# A helical minibinder against a Streptomyces Fic toxin

A tryptophan near the start of the target chain offers a broad aromatic face at one end of a largely helical site. The target is the toxin component of a Fic family toxin-antitoxin system from Streptomyces, or possibly one domain of it.

Target sequence: MDLHIDVPWILQVAEVAGAADPAPDDYGIPVAAVACHRAELLETPVYEGPYARAAALVHILGRCRWLERSNMAVAAATGVMYLEASGIPVKPTREDAVALRDMLRDPACTTARLATLLQTWPRST

Starting binder, 92 residues: MEEEEEEEEEEEEEKEELMEEALEEYIKEKEKARKAVRELLKFLEERKKNGENGGESEKKIEELVREIENLLLKLNIIVWFALFWDFFEVFQ

All structures and outcomes described here are computed, and none has been measured.

The binder meets the target with its second helix. Its Leu73 lies against the target's Trp9, its Ile77 and Trp80 cover nonpolar surface around the target's Met81, and its Phe87, Val90 and Phe91 gather around the target's Ala97. Each variant is made from the best design so far, the incumbent, and compared with it.

## 1. I77T/D86Y/F87N

The predicted interaction between the target and the I77T/D86Y/F87N variant suffers, and no reliable bound structure emerges. In the incumbent, Ile77 touches the target's Val13, Val16 and Met81, Phe87 reaches its Ala76, Pro92 and Trp121, and the Asp86 backbone hydrogen-bonds to its Arg94. Smaller polar side chains at 77 and 87 probably cover these greasy surfaces poorly.

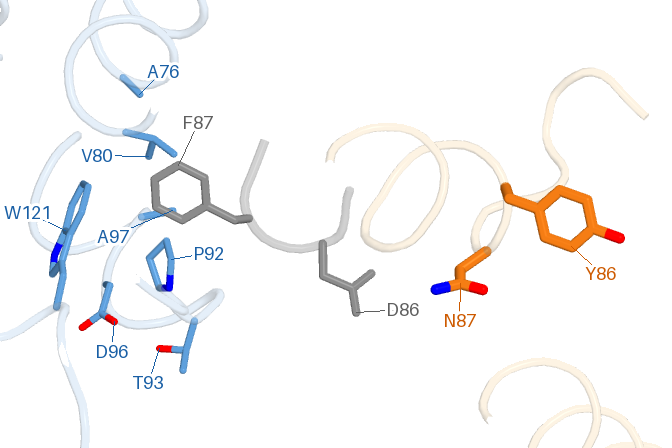
F87N and D86Y are overlaid on the earlier pose near target Ala76, Pro92 and Trp121, with old side chains gray, new ones orange and target residues blue. Only one of the repeated predictions is pictured each time, with dashes for its possible hydrogen bonds; the description keeps to bonds found in a majority of the models.

## 2. K74L/F84H/Q92L

With K74L/F84H/Q92L, modelled binding deteriorates versus the incumbent. Leucine cannot keep the salt bridge from Lys74 to the target's Glu15, and histidine replaces a ring resting on the target's Lys91. The binder's Gln92 had only marginal contacts. The variant's placement is uncertain, so the cause remains open.

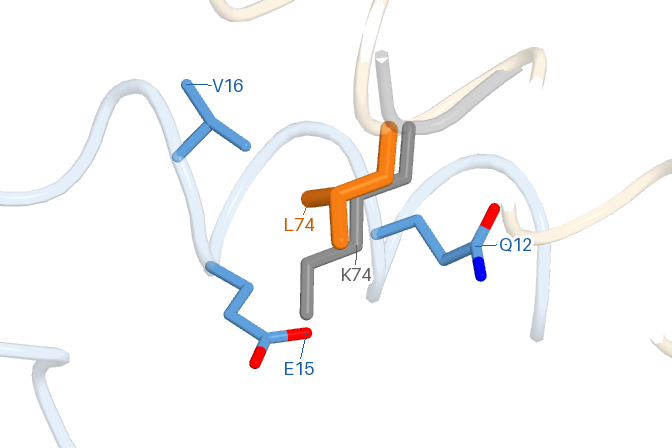
K74L is shown with target Gln12, Glu15 and Val16.

## 3. N70D/I77M/F91H

For N70D/I77M/F91H, predicted binding is far lower, with no dependable docking. The binder's Phe91 had occupied a mostly nonpolar pocket formed by the target's Met72, Ala73, Ala76, Ala97, Leu100 and Arg101. Burying polar histidine there is plausibly costly, although the charge added near the target's Gln12 and the flexible methionine at 77 may contribute.

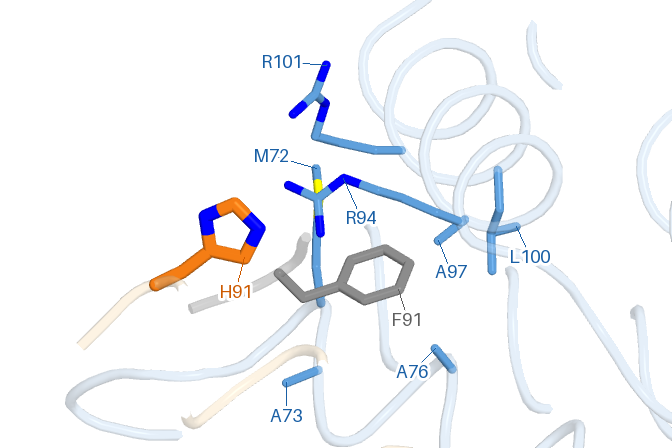
F91H is overlaid on the earlier pose among target Met72, Ala76, Ala97 and Leu100.

## 4. I78E/F87L/F91M

Next to the incumbent, the I78E/F87L/F91M variant is predicted to bind worse, and its position on the target is unresolved. Binder positions 87 and 91 stay hydrophobic but lose their rings, which may leave their pockets underfilled. Glutamate also puts a charge where Ile78 met the target's Val16.

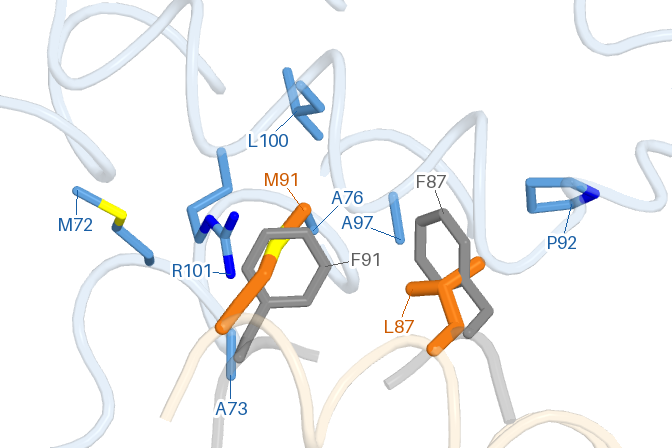
F91M and F87L are shown with target Met72, Ala76, Pro92 and Leu100.

## 5. I77A/W80F/F84N

Predicted affinity for the I77A/W80F/F84N variant goes up. Ala77 keeps the target's Val16 and Met81 while releasing Gln12 and Val13. Phe80 retains the tryptophan's partners except the target's Pro92, and Asn84 merely grazes its Lys91. The binder's Phe81 gains contact with the target's Val16, so trimming bulk may let the helix seat better. All three mutations are carried forward.

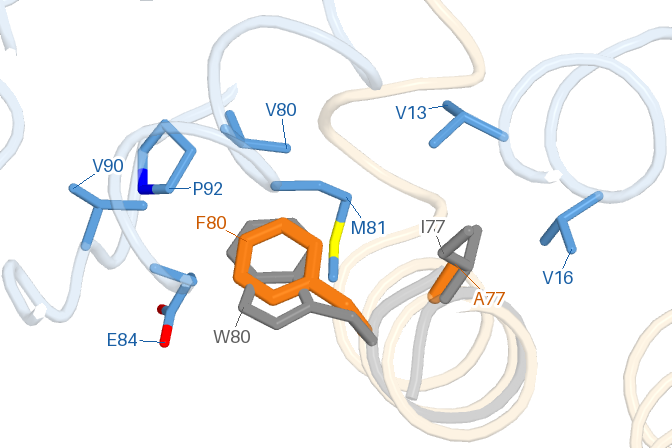
W80F and I77A are shown with target Val16, Val80, Met81 and Glu84.

## 6. V90G

If the incumbent is edited by V90G, it is expected to bind far less strongly. The binder's Val90 had nestled among the target's Arg94, Ala97, Val98 and Arg101, and without it no convincing complex forms in the model. Glycine removes that nonpolar contact and tends to loosen helices, either of which could explain the loss.

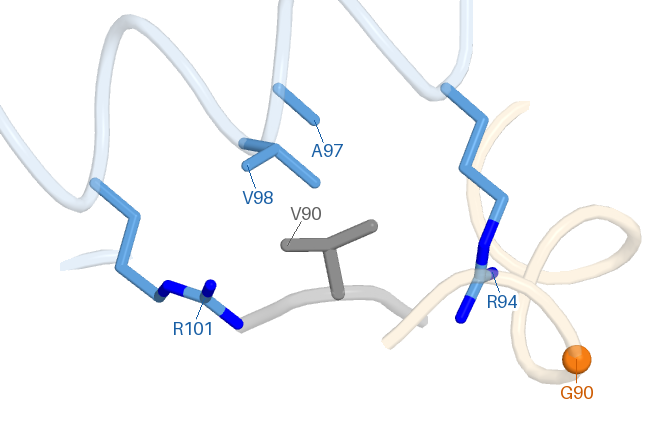
V90G is overlaid on the earlier pose beside target Arg94, Ala97, Val98 and Arg101.

## 7. F81Q

The modelled interaction between the target and the F81Q variant suffers. Phenylalanine lay against the target's Val16 and Ala17, whereas glutamine only brushes them. Their side chains offer an amide no hydrogen-bonding partner, which suggests that this spot prefers hydrocarbon.

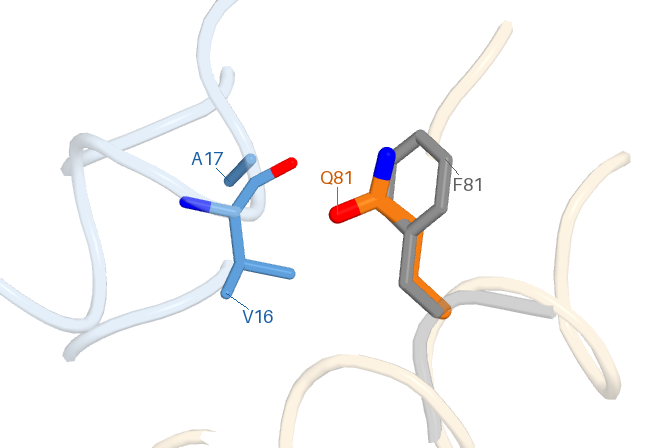
F81Q is shown with target Val16 and Ala17.

## 8. F80Y/F91T/Q92V

With F80Y/F91T/Q92V, predicted binding deteriorates sharply, leaving no trustworthy arrangement of the chains. Threonine is probably too small and polar for the pocket that Phe91 filled beside the target's Met72 and Leu100. The hydroxyl added near the target's Met81 and the change at the binder's tip cannot be judged separately.

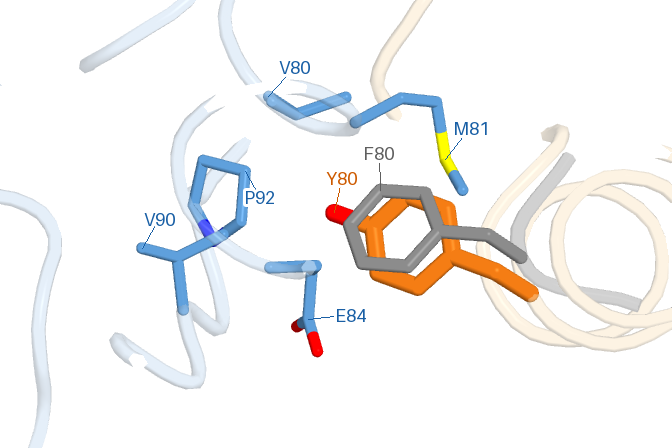
F80Y is overlaid on the earlier pose beside target Val80, Met81 and Glu84.

## 9. E29L/N70Y/I78T

For E29L/N70Y/I78T, computed binding is higher. Asn70 reached only the target's Gln12, but Tyr70 also lies against Pro8 and Trp9 and hydrogen-bonds to Asp6. A ring with a polar tip suits this mixed surface and is the likeliest source of the gain, though it is not tested alone. Thr78 loosens contact with the target's Val16, and Leu29, in the binder's first helix, makes no lasting contact. All three mutations enter the incumbent.

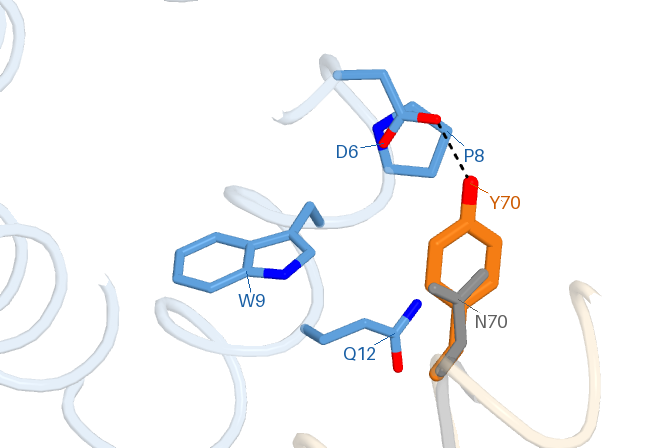
N70Y is shown with target Asp6, Pro8, Trp9 and Gln12.

## 10. K74S/F80V/L83A

Next to the incumbent, the K74S/F80V/L83A variant binds worse in the prediction. Ser74 hydrogen-bonds to the target's Gln12 but gives up the salt bridge to Glu15. Valine at 80 retains only the target's Met81, and the binder's Tyr70 loses the target's Trp9. A new backbone hydrogen bond from Ala83 to the target's Lys91 apparently does not compensate.

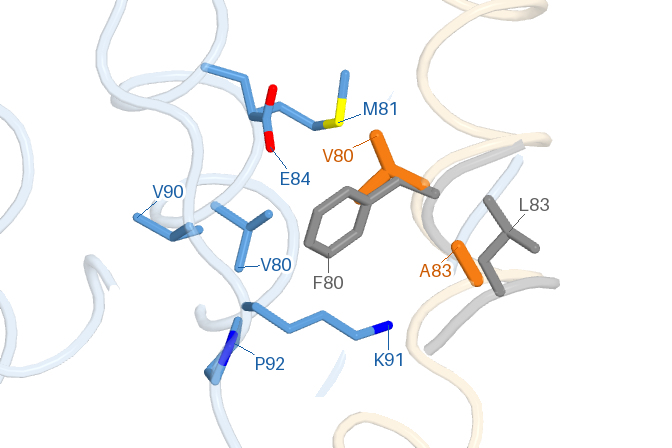
F80V and L83A are shown with target Val80, Met81, Glu84 and Lys91.

## 11. F80L

Predicted affinity for the F80L variant stays about the same. Leucine keeps the target's Met81 and Glu84 but loses its Val80 and Val90. Meanwhile the binder's Phe88 picks up the target's Val80, and Phe87 its Thr93, perhaps offsetting the loss. A ring seems dispensable here, though the incumbent keeps Phe80.

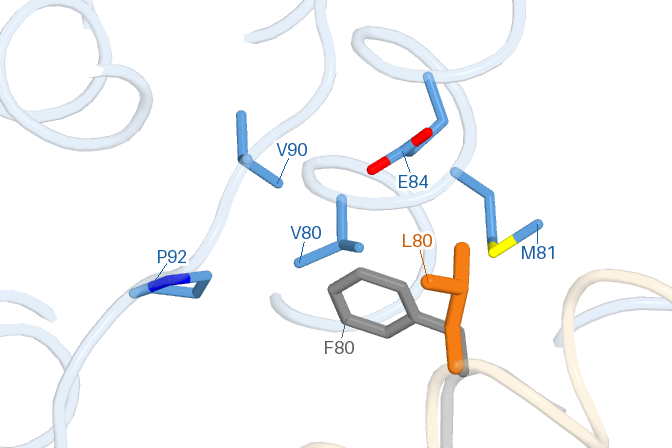
F80L is shown with target Val80, Met81, Glu84 and Val90.

## 12. Y70F/L73Y/V90L

Edited by Y70F/L73Y/V90L, the binder is expected to hold the target far less strongly, and it cannot be placed with confidence. Phe70 lacks the hydroxyl for bonding to the target's Asp6. Tyrosine may crowd the space that Leu73 occupied beside the target's Trp9 and Val13, and leucine at 90 may fit poorly against its Ala97 and Val98.

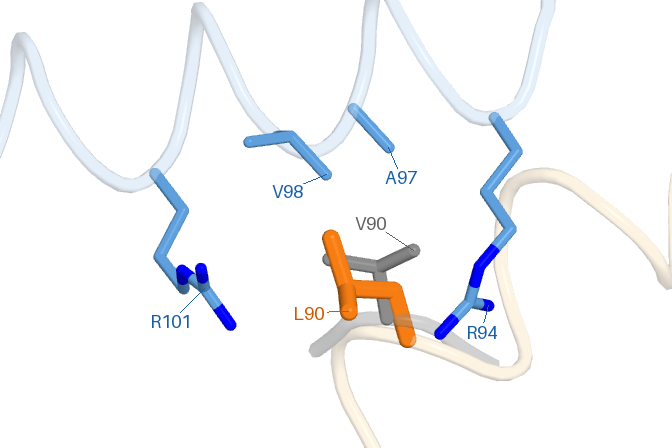
V90L is shown with target Arg94, Ala97, Val98 and Arg101.

## 13. F80M/F87A/E89V

The computed interaction between the target and the F80M/F87A/E89V variant suffers. Ala87 only skims the site where phenylalanine reached the target's Ala76, Asp96 and Trp121. Val89 forfeits the salt bridge to the target's Arg94, and Met80 keeps just its Val80 and Met81. Lost burial and lost charge pairing may both matter.

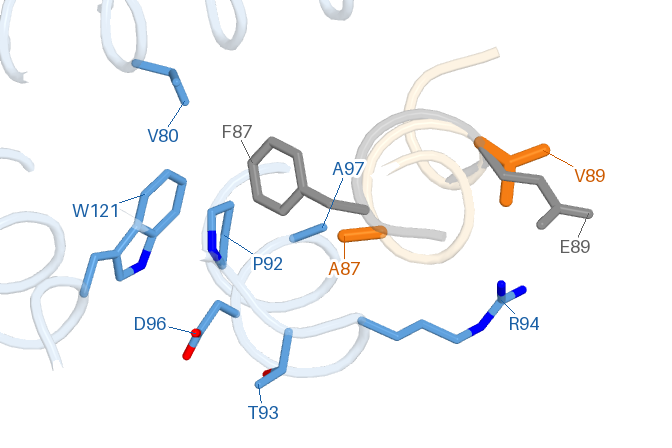
F87A and E89V are shown with target Pro92, Arg94, Asp96 and Trp121.

## 14. F81I

With F81I, predicted binding improves over the incumbent. Isoleucine meets the same target residues as phenylalanine, Val16 and Ala17, while the binder's Lys74 regains the target's Val16 and Phe87 adds its Thr93. A compact side chain that, unlike glutamine, remains nonpolar may let the helix settle more snugly. The mutation is kept.

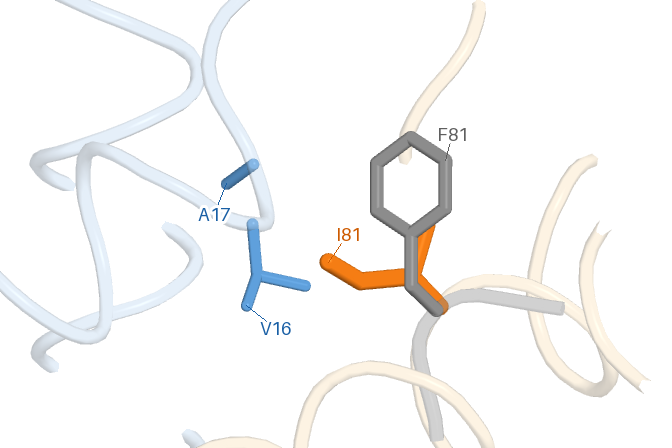
F81I is shown with target Val16 and Ala17.

## 15. Y70S/K74M/F91Q

For Y70S/K74M/F91Q, modelled binding is much lower, and no credible docking is found. Serine removes the ring beside the target's Pro8 and Trp9, methionine removes the charge paired with its Glu15, and glutamine brings an amide to the pocket by its Leu100. Both ends of the interface are probably weakened.

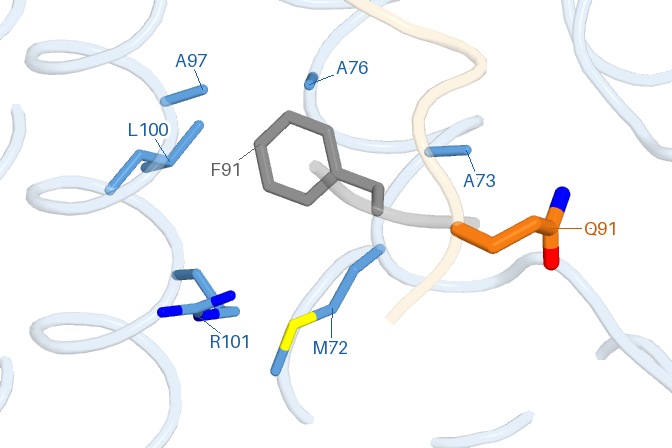
F91Q is overlaid on the earlier pose among target Met72, Ala76, Ala97 and Leu100.

## 16. K74H/F80W/Q92L

Next to the incumbent, the K74H/F80W/Q92L variant is predicted to bind worse. His74 hydrogen-bonds to the target's Gln12 and touches Glu15 without a salt bridge. Trp80 adds the target's Pro92 and a hydrogen bond to its Glu84, while Leu92 has no stable partner. The binder's Ile81 loses the target's Val16, so a shifted helix and the missing ion pair may outweigh the additions.

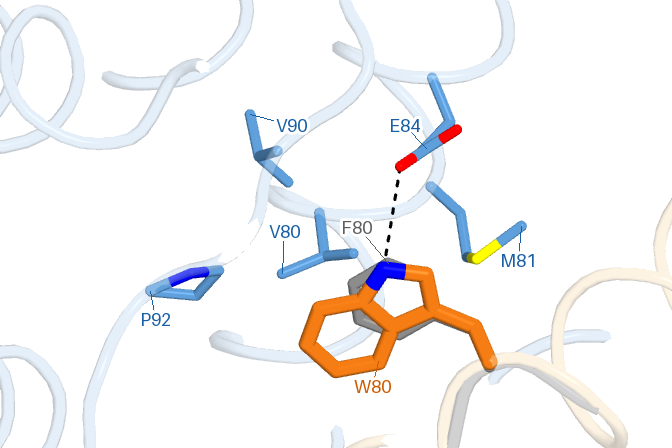
F80W is shown with target Val80, Met81, Glu84 and Pro92.

## 17. T78W/F88L/F91L

Predicted affinity for the T78W/F88L/F91L variant goes down. Trp78 leans on the target's Val16, and Leu88 trades the target's Ala77 for Ala73. Leu91 stays in its pocket and forms a backbone hydrogen bond with the target's Ala73, but misses Ala76. The binder's Arg66 and Gln92 gain polar contacts, yet its Phe80 loses the target's Glu84 and Val90. Poorer nonpolar fit is a plausible cause.

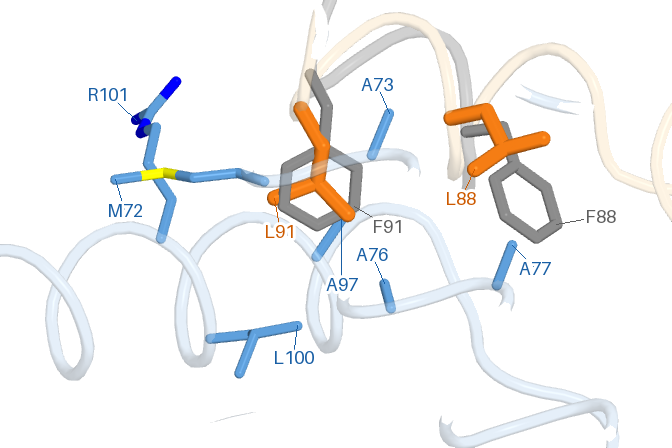
F91L and F88L are shown with target Met72, Ala73, Ala76 and Ala77.

## 18. E13A

If the incumbent is edited by E13A, it is expected to bind about as strongly. Neither glutamate nor alanine at this position in the binder's first helix has a persistent target contact, which fits the neutral outcome. The incumbent stays.

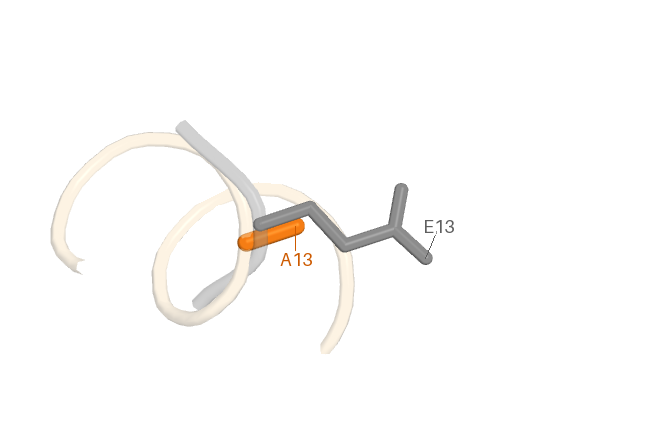
E13A is shown with no target residue close enough to be drawn.

## What the target asks of a binder

The best design carries E29L/N70Y/I77A/I78T/W80F/F81I/F84N. It is predicted to bind far better than the start, with a confidently modelled interface.

Final sequence: MEEEEEEEEEEEEEKEELMEEALEEYIKLKEKARKAVRELLKFLEERKKNGENGGESEKKIEELVREIEYLLLKLNATVFIALNWDFFEVFQ

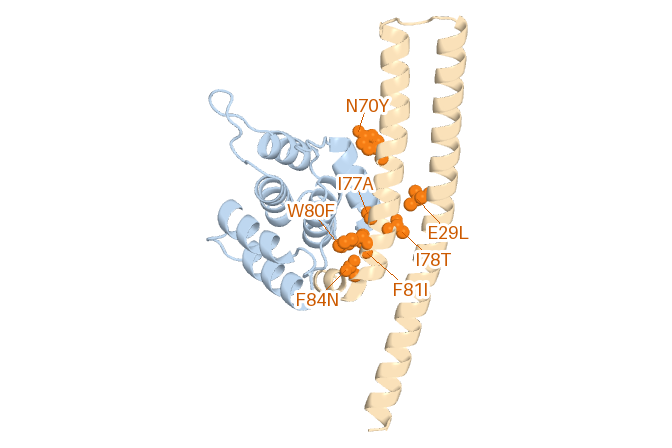
The final complex has the target in pale blue, the binder in pale orange and the side chains that differ from the start as orange spheres.

The predictions favor a helix anchored at both ends. At one end, the binder's Phe87, Val90 and Phe91 fill nonpolar surface around the target's Ala97, and its Glu89 pairs with the target's Arg94. Only Val90 is tested alone, but every variant replacing either ring fares worse, and those with a polar residue at 91 fare far worse.

At the other end, the favored design sets Tyr70 against the target's Asp6, Pro8 and Trp9, Leu73 against its Trp9 and Val13, and Lys74 opposite its Glu15. Every variant lacking that lysine declines, though always alongside other mutations.

Between these anchors, the models favor moderate nonpolar side chains on the binder: alanine at 77, phenylalanine or leucine at 80, and isoleucine at 81. Its Asn84 hydrogen-bonds to the target's Lys91 in the final model. The changes to avoid, on these predictions, are glycine at 90, polar groups at 81, 87 or 91, and extra bulk or hydrogen bonds gained at the expense of nonpolar fit.